The target is a protein N-acetyltransferase of the RimJ/RimL family from Lachnospiraceae, and the binder is a 63-residue minibinder.

Target sequence: MLIETDRLIIRDIALTDGETFIHMASDGSLNDIGFDKDSSSWMDDWIIEAQNLAREDNPRKSYLAYVIEDKRTGSTIGSVGCSYYEDLQKVGITYFIGADFRNNGYASEATKAYISYFFEHYDENEIIATIREDNVPSWKTIESVGFSFTEKKMYKDLNDANEELYRFYLAQRNQQI

Starting binder sequence: MSSFFIKTIIKMIERYGDNSRFQANFSNKRLAEILVEELEKRGFKPTLIKKDNGSYKLIVTKK

This is the structural model for those sequences.
């Protein structure tokens, strides 16, 4: 994987990224994606599995995750990729940006580039986004990339303890994004 | 947003746990409890131990 944007590189995750992920998680800001201060006990194993899944390169088989790197500094600033929602039978986009790098348009820039790659590289006609209603910055990012709102409903993602109100979004192949 | 982290952890355990005991620590109680529930659904036998420092140790053996 190698995608370049104006400011970013999207690339395969390496074991050396683990230290940066642990540092980002240290203030609790990545708890919702499951990284915390104890992640050092399993981070290398997680990266090795992410590398295995990237080699399989099948968007309908669990997930695919890649690093977002700042082109100027070489710093790892987050992750972008996709995950398969077995219950919805849909592939959905996933991303996070480390708290120190938010509000710079990086999520929009990375997501837009990854979606272009996704439709060029896979025989897929669509990709969804699922975002909690109360996560306003996140669904505003997804709208700014050009995803179309489809519905709002109660839904339980794997990270959720209970059903929450979610916004569902769709991007289609042949749609100009 | 997608819950790819839990999917990754489950895949790790599926690849690893058939032949050995998997162990990991978590600070996030909610996440550790969700992993227990999802692993039980998949036929694994997870054990969650609260440590003295407030962290949680997940131990998973063969299903």

Every structure and every binding effect described here was inferred by computation; none was observed in an experiment.

### Trial 1: p.Thr8Ile with p.Ile34Val

Two binder positions changed together. Thr8, in the first helix, lay against the target's Trp46, Glu49 and Tyr63. Ile34, in the second helix, touched the target's Leu158 and Asn159.

Predicted binding improved, and the double variant became the baseline. Ile8 kept all of Thr8's contacts and added the target's Ala50 and Leu53, whereas Val34 kept only Leu158. The extra hydrophobic contact at position 8 probably helped, but the trial cannot divide the gain between the two substitutions.

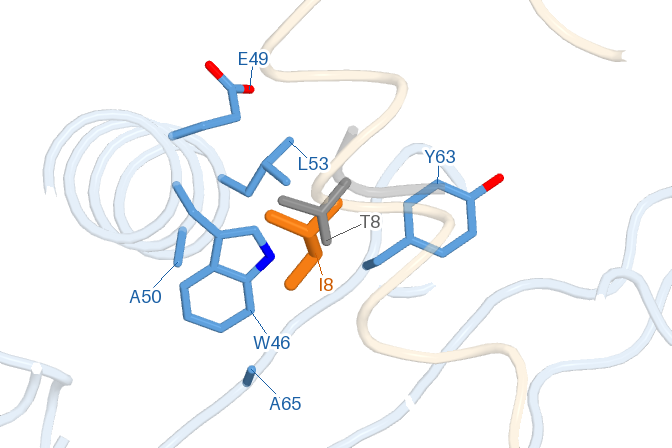
Close-up of p.Thr8Ile, with the old side chain in gray, the new one in orange, and target residues including Trp46, Glu49, Ala50, Leu53 and Tyr63 in blue. Throughout, dashed lines are the polar contacts of just the one model drawn; the discussion ignores those that don't recur across predictions.

### Trial 2: p.Asn28Tyr

Binder residue Asn28 sat in the loop before the second helix. Its side chain hydrogen-bonded to the backbone of the target's Asn31, and its own backbone hydrogen-bonded to Asp36.

With tyrosine here, predicted binding was again improved, and the baseline moved forward. Tyr28 kept the backbone bond to Asp36, lay against Asn31 and Asp36, and gained a hydrogen bond to the target's Asp32. A likely reason is that tyrosine offers both a broad aromatic surface and a polar hydroxyl.

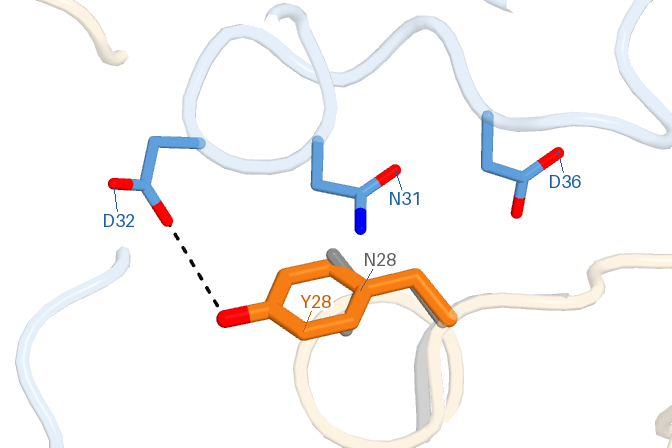
Close-up of p.Asn28Tyr beside the target's Asn31, Asp32 and Asp36.

### Trial 3: p.Asn25Pro

Asn25 lay in the binder's first strand. It touched the target's Asp38, and its backbone hydrogen-bonded to Trp42.

Predicted binding was greatly reduced, so the baseline stayed as it was. The model gave no trustworthy placement for Pro25, so there are no new contacts to read. Proline lacks the backbone N–H that other residues have and is unusually rigid, which may have made it a poor fit for a strand position that bonds through its backbone.

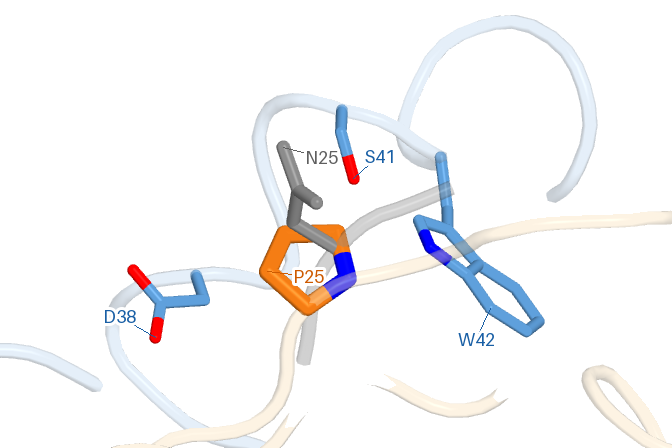
Close-up of p.Asn25Pro, with the target's Asp38, Ser41 and Trp42.

### Trial 4: p.Met12Leu with p.Asn25Ile

Met12, in the binder's first helix, reached the target's Trp42, Asp45, Trp46 and Glu49. Asn25 held the strand contacts described in the previous trial, to Asp38 and Trp42.

The pair left predicted binding much poorer, and the baseline was retained. Leu12 touched only Asp45 and Glu49, losing both tryptophans. Ile25 made a backbone hydrogen bond to the target's Ser41 instead of Trp42. Either change could have contributed, and this trial alone does not separate them.

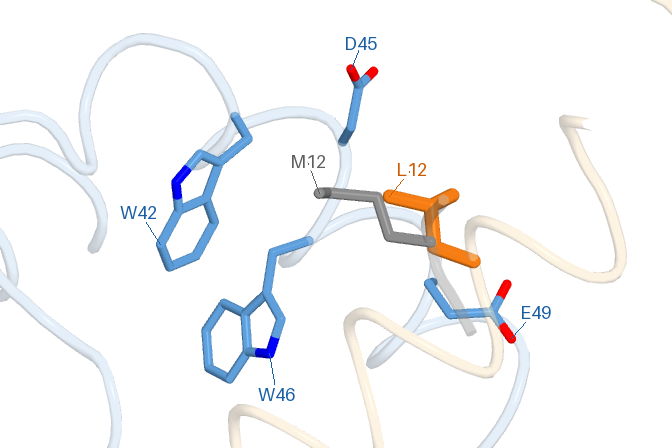
Close-up of p.Met12Leu, with the target's Trp42, Asp45, Trp46 and Glu49.

### Trial 5: p.Met1His

At the start of the binder chain, Met1 rested on the target's Thr94, Tyr95 and Ile131, while its backbone hydrogen-bonded with Thr130 and Asp157.

Predicted binding was reduced, and the baseline did not change. His1 made only glancing contact with its surroundings, among them the target's Tyr85, Thr94 and Tyr95, and the backbone bonds were gone. Histidine is more polar than methionine, which may suit this partly hydrophobic patch less well.

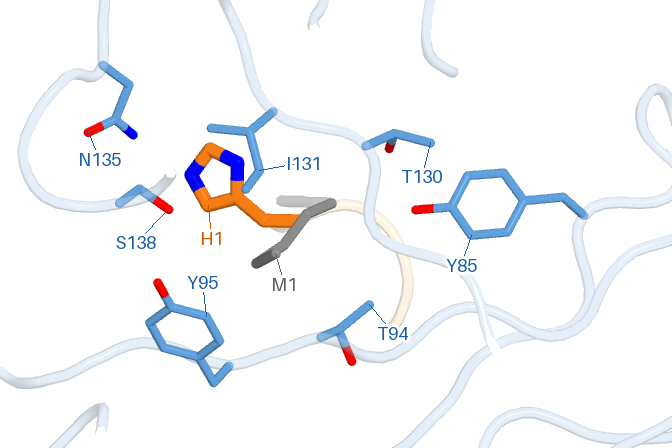
Close-up of p.Met1His, with target residues including Tyr85, Thr94, Tyr95, Thr130 and Ile131.

### Trial 6: p.Ser27Lys

Ser27 sat in the binder loop next to Tyr28. Its backbone hydrogen-bonded to the target's Asp36 and Asp38, and its small side chain bonded to the backbone of Lys37.

The lysine variant had reduced predicted binding and was set aside. Lys27 lay along Asp36, Lys37 and Asp38 but kept only the backbone bond to Asp36. Tyr28 also lost its bond to the target's Asp32. The longer side chain probably could not replace serine's compact hydrogen bonding, even with two acidic residues nearby.

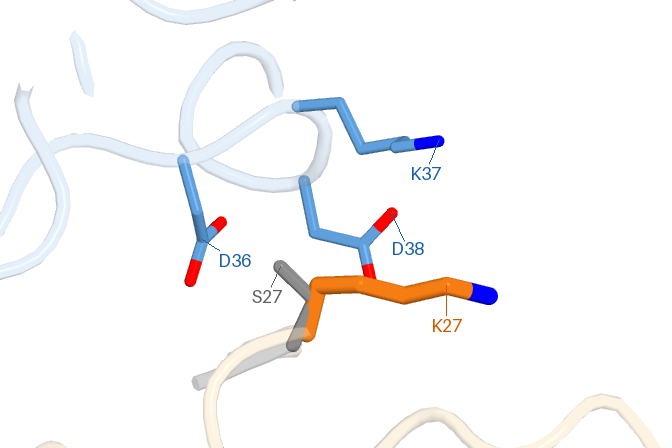
Close-up of p.Ser27Lys, with the target's Asp36, Lys37 and Asp38.

### Trial 7: p.Ile8Phe with p.Glu38Leu

Ile8, carried forward from the first trial, touched the target's Trp46, Glu49, Ala50, Leu53 and Tyr63. Glu38, in the binder's second helix, rested on the target's Leu158.

Together the substitutions caused a large drop in predicted binding, and the baseline held. Neither new side chain was placed reliably. Phenylalanine is bulkier than isoleucine and may have crowded the site, but the effect of p.Glu38Leu cannot be separated from it.

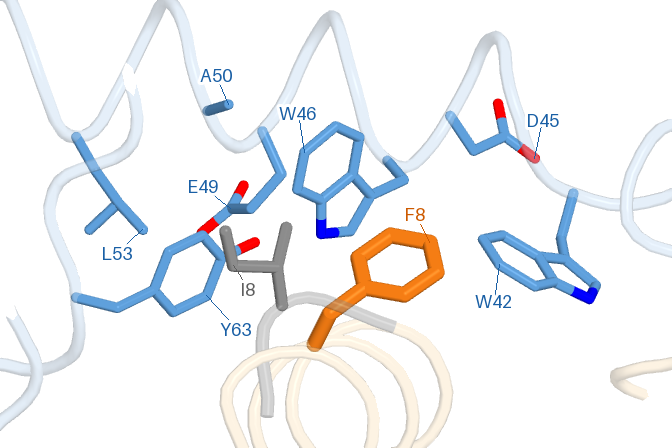
Close-up of p.Ile8Phe, with target residues including Trp46, Glu49, Ala50, Leu53 and Tyr63.

### Trial 8: p.Ser3Asn

Ser3, in the loop leading into the binder's first helix, hydrogen-bonded to the target's Asp157 and touched Leu158.

Predicted binding was much reduced, leaving the baseline in place. Yet Asn3 kept both contacts and lay against Asp157 as well. The losses were elsewhere: backbone hydrogen bonds from Met1 to the target's Thr130 and between Ile6 and Ile33, and Ser27's bond to Lys37. The contacts at position 3 do not explain the result; the larger side chain may have shifted its neighbors.

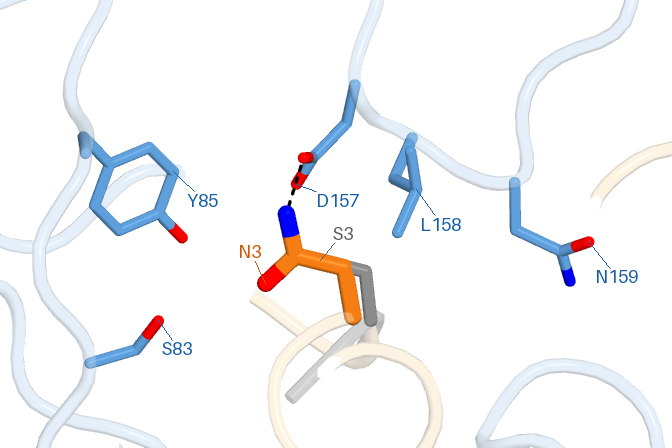
Close-up of p.Ser3Asn, with target residues including Tyr85, Asp157, Leu158 and Asn159.

### Trial 9: p.Ser27Tyr

The loop serine was changed again, this time to an aromatic residue. As before, the baseline Ser27 bonded through its backbone to the target's Asp36 and Asp38, and through its side chain to the backbone of Lys37.

The result was a large reduction in predicted binding, with no change of baseline. Tyr27 kept both backbone bonds and lay against Asp36 and Lys37, but the side-chain bond to Lys37 was lost, as was Tyr28's bond to Asp32. As with lysine, a large side chain seems to have disturbed this compact loop.

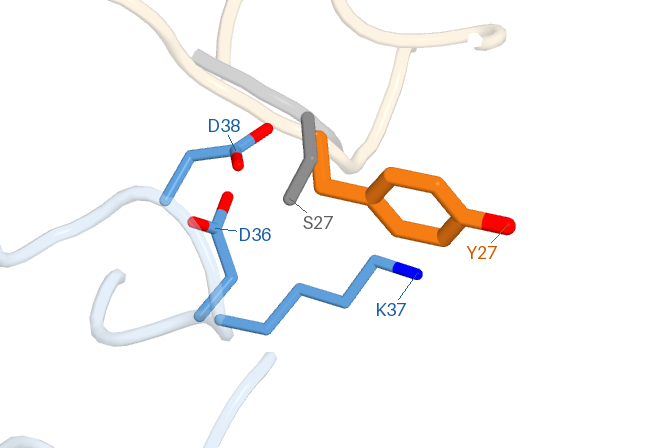
Close-up of p.Ser27Tyr, with the target's Asp36, Lys37 and Asp38.

### Trial 10: p.Met12Ser

Position 12 of the binder's first helix now received a short polar residue. Met12 had been in contact with the target's Trp42, Asp45, Trp46 and Glu49.

Predicted binding fell sharply, and the baseline remained. Ser12 touched only Glu49. A small, polar side chain probably cannot supply the hydrophobic contact that methionine made with the two tryptophans.

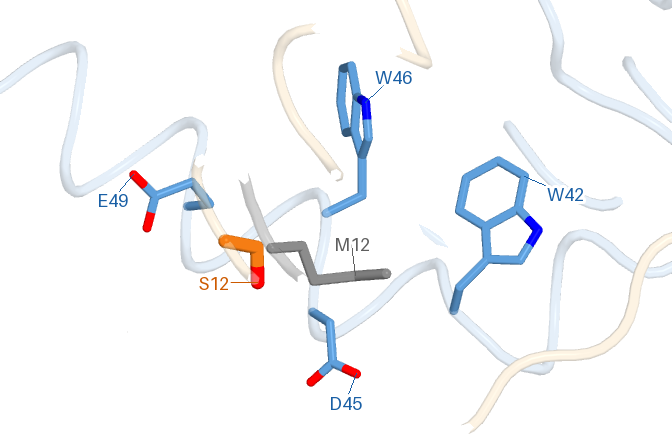
Close-up of p.Met12Ser, with the target's Trp42, Asp45, Trp46 and Glu49.

### Trial 11: p.Lys7Leu

Lys7, in the binder's first helix, lay against the target's Tyr63 and hydrogen-bonded to Ser83.

Leucine gave reduced predicted binding, so lysine was kept. Leu7 still touched Tyr63 and added the target's Leu158, but it had no means of bonding to Ser83. Losing that polar interaction probably cost more than the added hydrophobic contact returned.

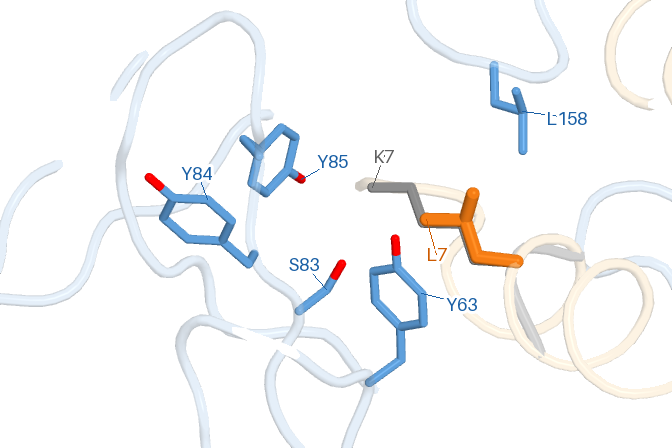
Close-up of p.Lys7Leu, with target residues including Tyr63, Ser83 and Leu158.

### Trial 12: p.Phe5Leu with p.Leu31Arg

Phe5, in the binder's first helix, touched the target's Ile33, Phe35, Trp46, Ser79 and Phe96, and its backbone hydrogen-bonded to Trp46. Leu31, in the second helix, rested on Gly34.

Predicted binding was far poorer for the pair, and the baseline stood. Leu5 lost Ser79, Phe96 and the backbone bond, though it gained Gly34 and Trp42. Arg31 gained hydrogen bonds to the target's Asn31 and Asn159. Loss of the aromatic ring may have mattered, but the two effects remain entangled.

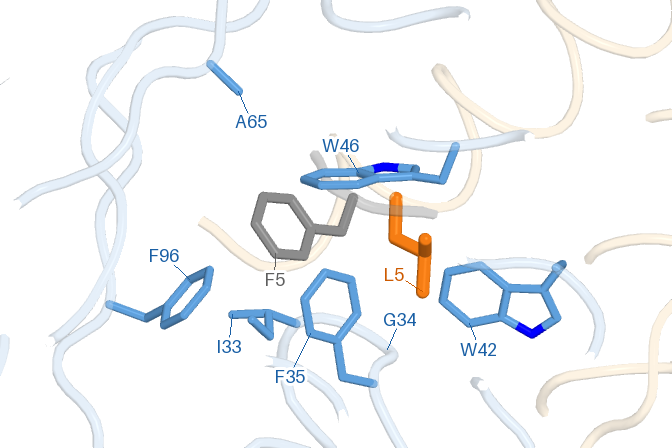
Close-up of p.Phe5Leu, with target residues including Ile33, Phe35, Trp42, Trp46 and Phe96.

### Trial 13: p.Phe4Val

Phe4, at the start of the binder's first helix, touched the target's Ala65 and Thr94.

Predicted binding improved, and this variant became the new baseline. Val4 kept Thr94 and met Tyr63 and Ser83 in place of Ala65. Several hydrogen bonds elsewhere disappeared, so the contacts do not fully account for the gain. One possibility is that the smaller hydrophobic side chain fitted with less crowding.

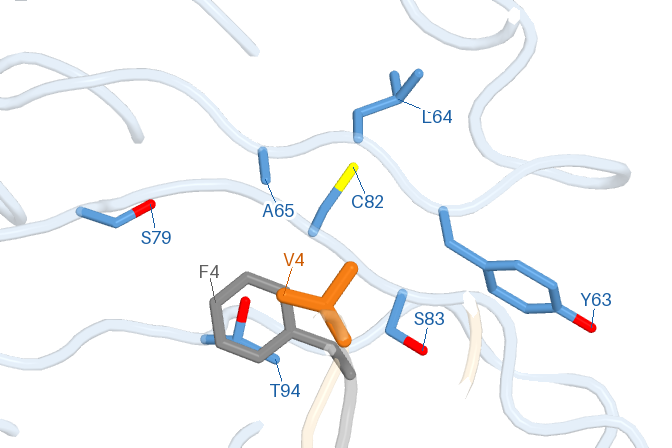
Close-up of p.Phe4Val, with target residues including Tyr63, Ala65, Ser83 and Thr94.

### Trial 14: p.Met12Leu

This substitution had appeared earlier alongside p.Asn25Ile; here it stood alone, on the newer baseline. Met12 still touched the target's Trp42, Asp45, Trp46 and Glu49.

Predicted binding was again greatly reduced, and methionine stayed. Leu12 reached only Asp45 and Glu49. Leucine is hydrophobic too, so hydrophobicity alone appears insufficient; methionine's longer side chain may be what allows contact with both tryptophans.

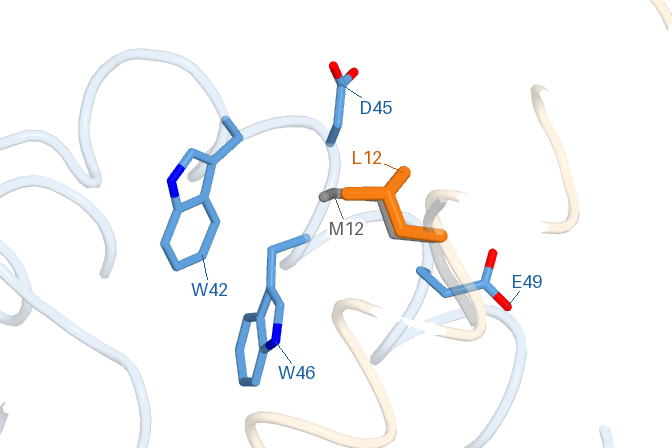
Close-up of p.Met12Leu on the newer baseline, with the target's Trp42, Asp45, Trp46 and Glu49.

### Trial 15: p.Ile8Gln

Ile8 continued to touch the target's Trp46, Glu49, Ala50, Leu53 and Tyr63.

Glutamine brought a large loss of predicted binding, and the baseline was unchanged. Gln8 kept Trp46 and Tyr63 but lost Glu49, Ala50 and Leu53. Its polar amide is probably a poor match for a surface that includes alanine and leucine.

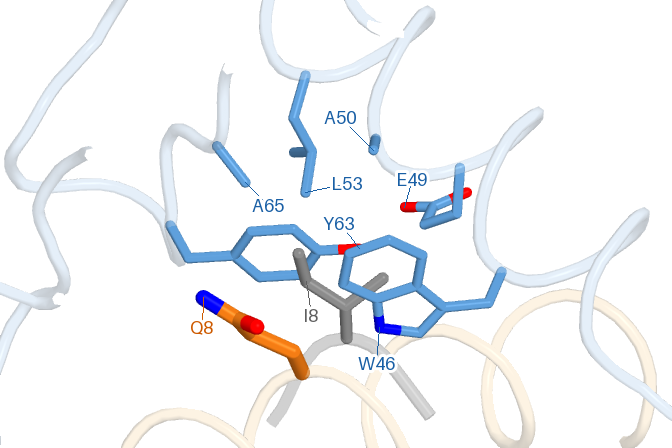
Close-up of p.Ile8Gln, with target residues including Trp46, Glu49, Ala50, Leu53 and Tyr63.

### Trial 16: p.Ile9Met

Ile9, the next residue along the binder's first helix, touched the target's Gly34, Trp42 and Trp46.

Predicted binding was reduced, and isoleucine was retained. Met9 still met both tryptophans but not Gly34. Nearby, Met12 lost Trp42, and Tyr28 lost its bond to Asp32. The more flexible methionine may have fitted less neatly beside its neighbors.

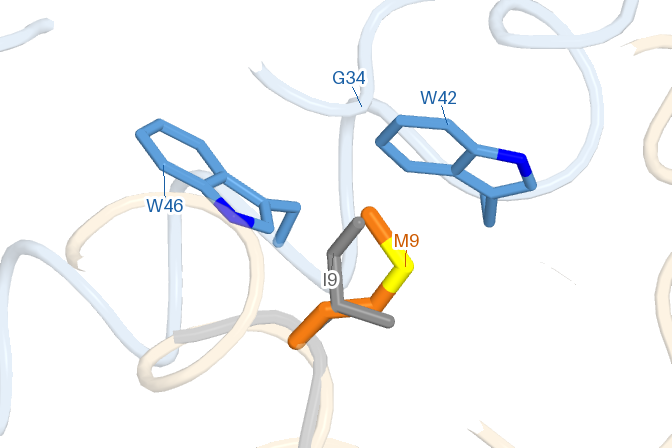
Close-up of p.Ile9Met, with the target's Gly34, Trp42 and Trp46.

### Trial 17: p.Met1Lys with p.Phe5Met

Met1 touched the target's Thr94, Tyr95 and Ile131 and bonded with Thr130 through its backbone. Phe5 touched Ile33, Phe35, Trp46, Ala65, Ser79 and Phe96, with a backbone bond to Trp46.

The combination greatly reduced predicted binding and was not carried forward. Lys1 moved to the target's Asp32 and formed a salt bridge with Asp160. Met5 kept most of phenylalanine's contacts but lost Ala65 and Ser79. The new charge pairing evidently did not offset the other changes in the model, though the trial cannot say which substitution cost more.

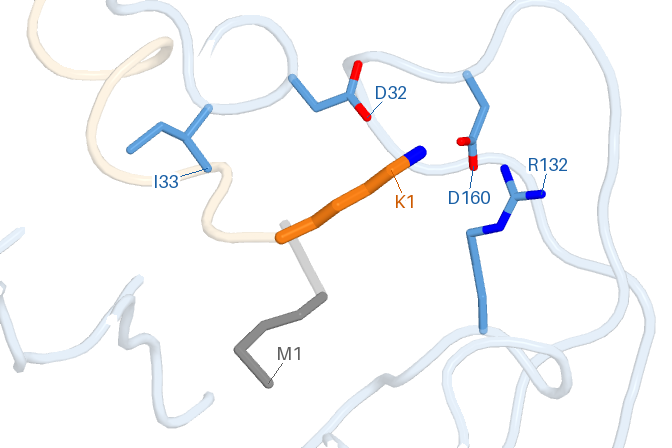
Close-up of p.Met1Lys, with the old binder laid onto the new pose and the target's Asp32, Ile33, Arg132 and Asp160 shown.

### Trial 18: p.Asn25Pro

Proline was tried again at strand position 25, now with Val4 in the baseline. Asn25 still touched the target's Asp38 and bonded to Trp42 through its backbone.

Predicted binding was once more greatly reduced, and the baseline stood. Again, Pro25 had no dependable modelled position. The repeat fits the earlier inference that proline's missing N–H and rigidity suit this strand poorly.

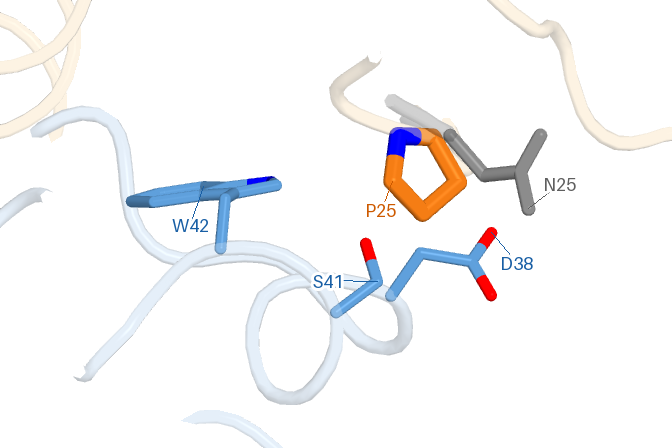
Close-up of p.Asn25Pro, with the variant laid onto the earlier design's pose and the target's Asp38, Ser41 and Trp42 shown.

### The final design

The best design was the baseline set in trial 13, which carries p.Phe4Val, p.Thr8Ile, p.Asn28Tyr and p.Ile34Val. Its predicted binding was greatly improved over the starting design.

Final binder sequence: MSSVFIKIIIKMIERYGDNSRFQANFSYKRLAEVLVEELEKRGFKPTLIKKDNGSYKLIVTKK

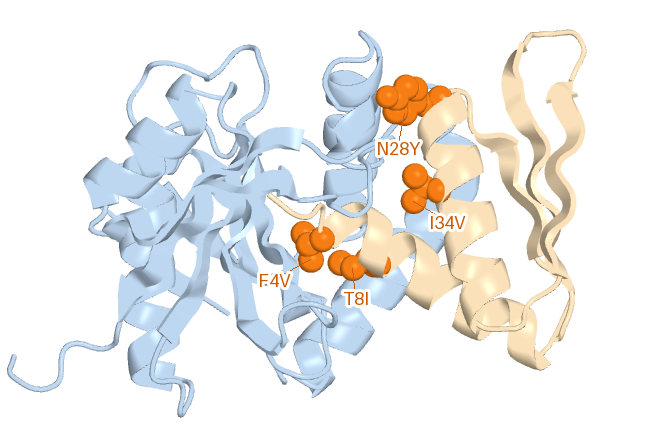
The whole final complex, with the target in pale blue, the binder in pale orange, and the side chains that differ from the start as orange spheres.

### What this target wants from a binder

The predictions favor a first helix whose hydrophobic side chains are closely matched to the target's surface. At position 8, isoleucine suits the patch formed by the target's Trp46, Ala50, Leu53 and Tyr63; polar glutamine did poorly, and phenylalanine failed in a pair. Position 12 favors methionine, which spans Trp42 and Trp46; leucine and serine each fell well short. Position 9 favors isoleucine, and position 4 a small hydrophobic valine. Phenylalanine at position 5 looks valuable, but its replacements were tested only in pairs.

Polar contacts matter at the edges. Lysine at position 7 bonds to the target's Ser83, and tyrosine at position 28 pairs aromatic surface with a bond to Asp32. Serine is favored at positions 3 and 27, where larger residues lowered predicted binding. Methionine is preferred to histidine at position 1; lysine there was tested only in a pair.

The main things to avoid are proline at position 25, bulk in the tight loops, and polar side chains facing the hydrophobic patch. Positions 31, 34 and 38 remain unresolved, because each changed only alongside another residue.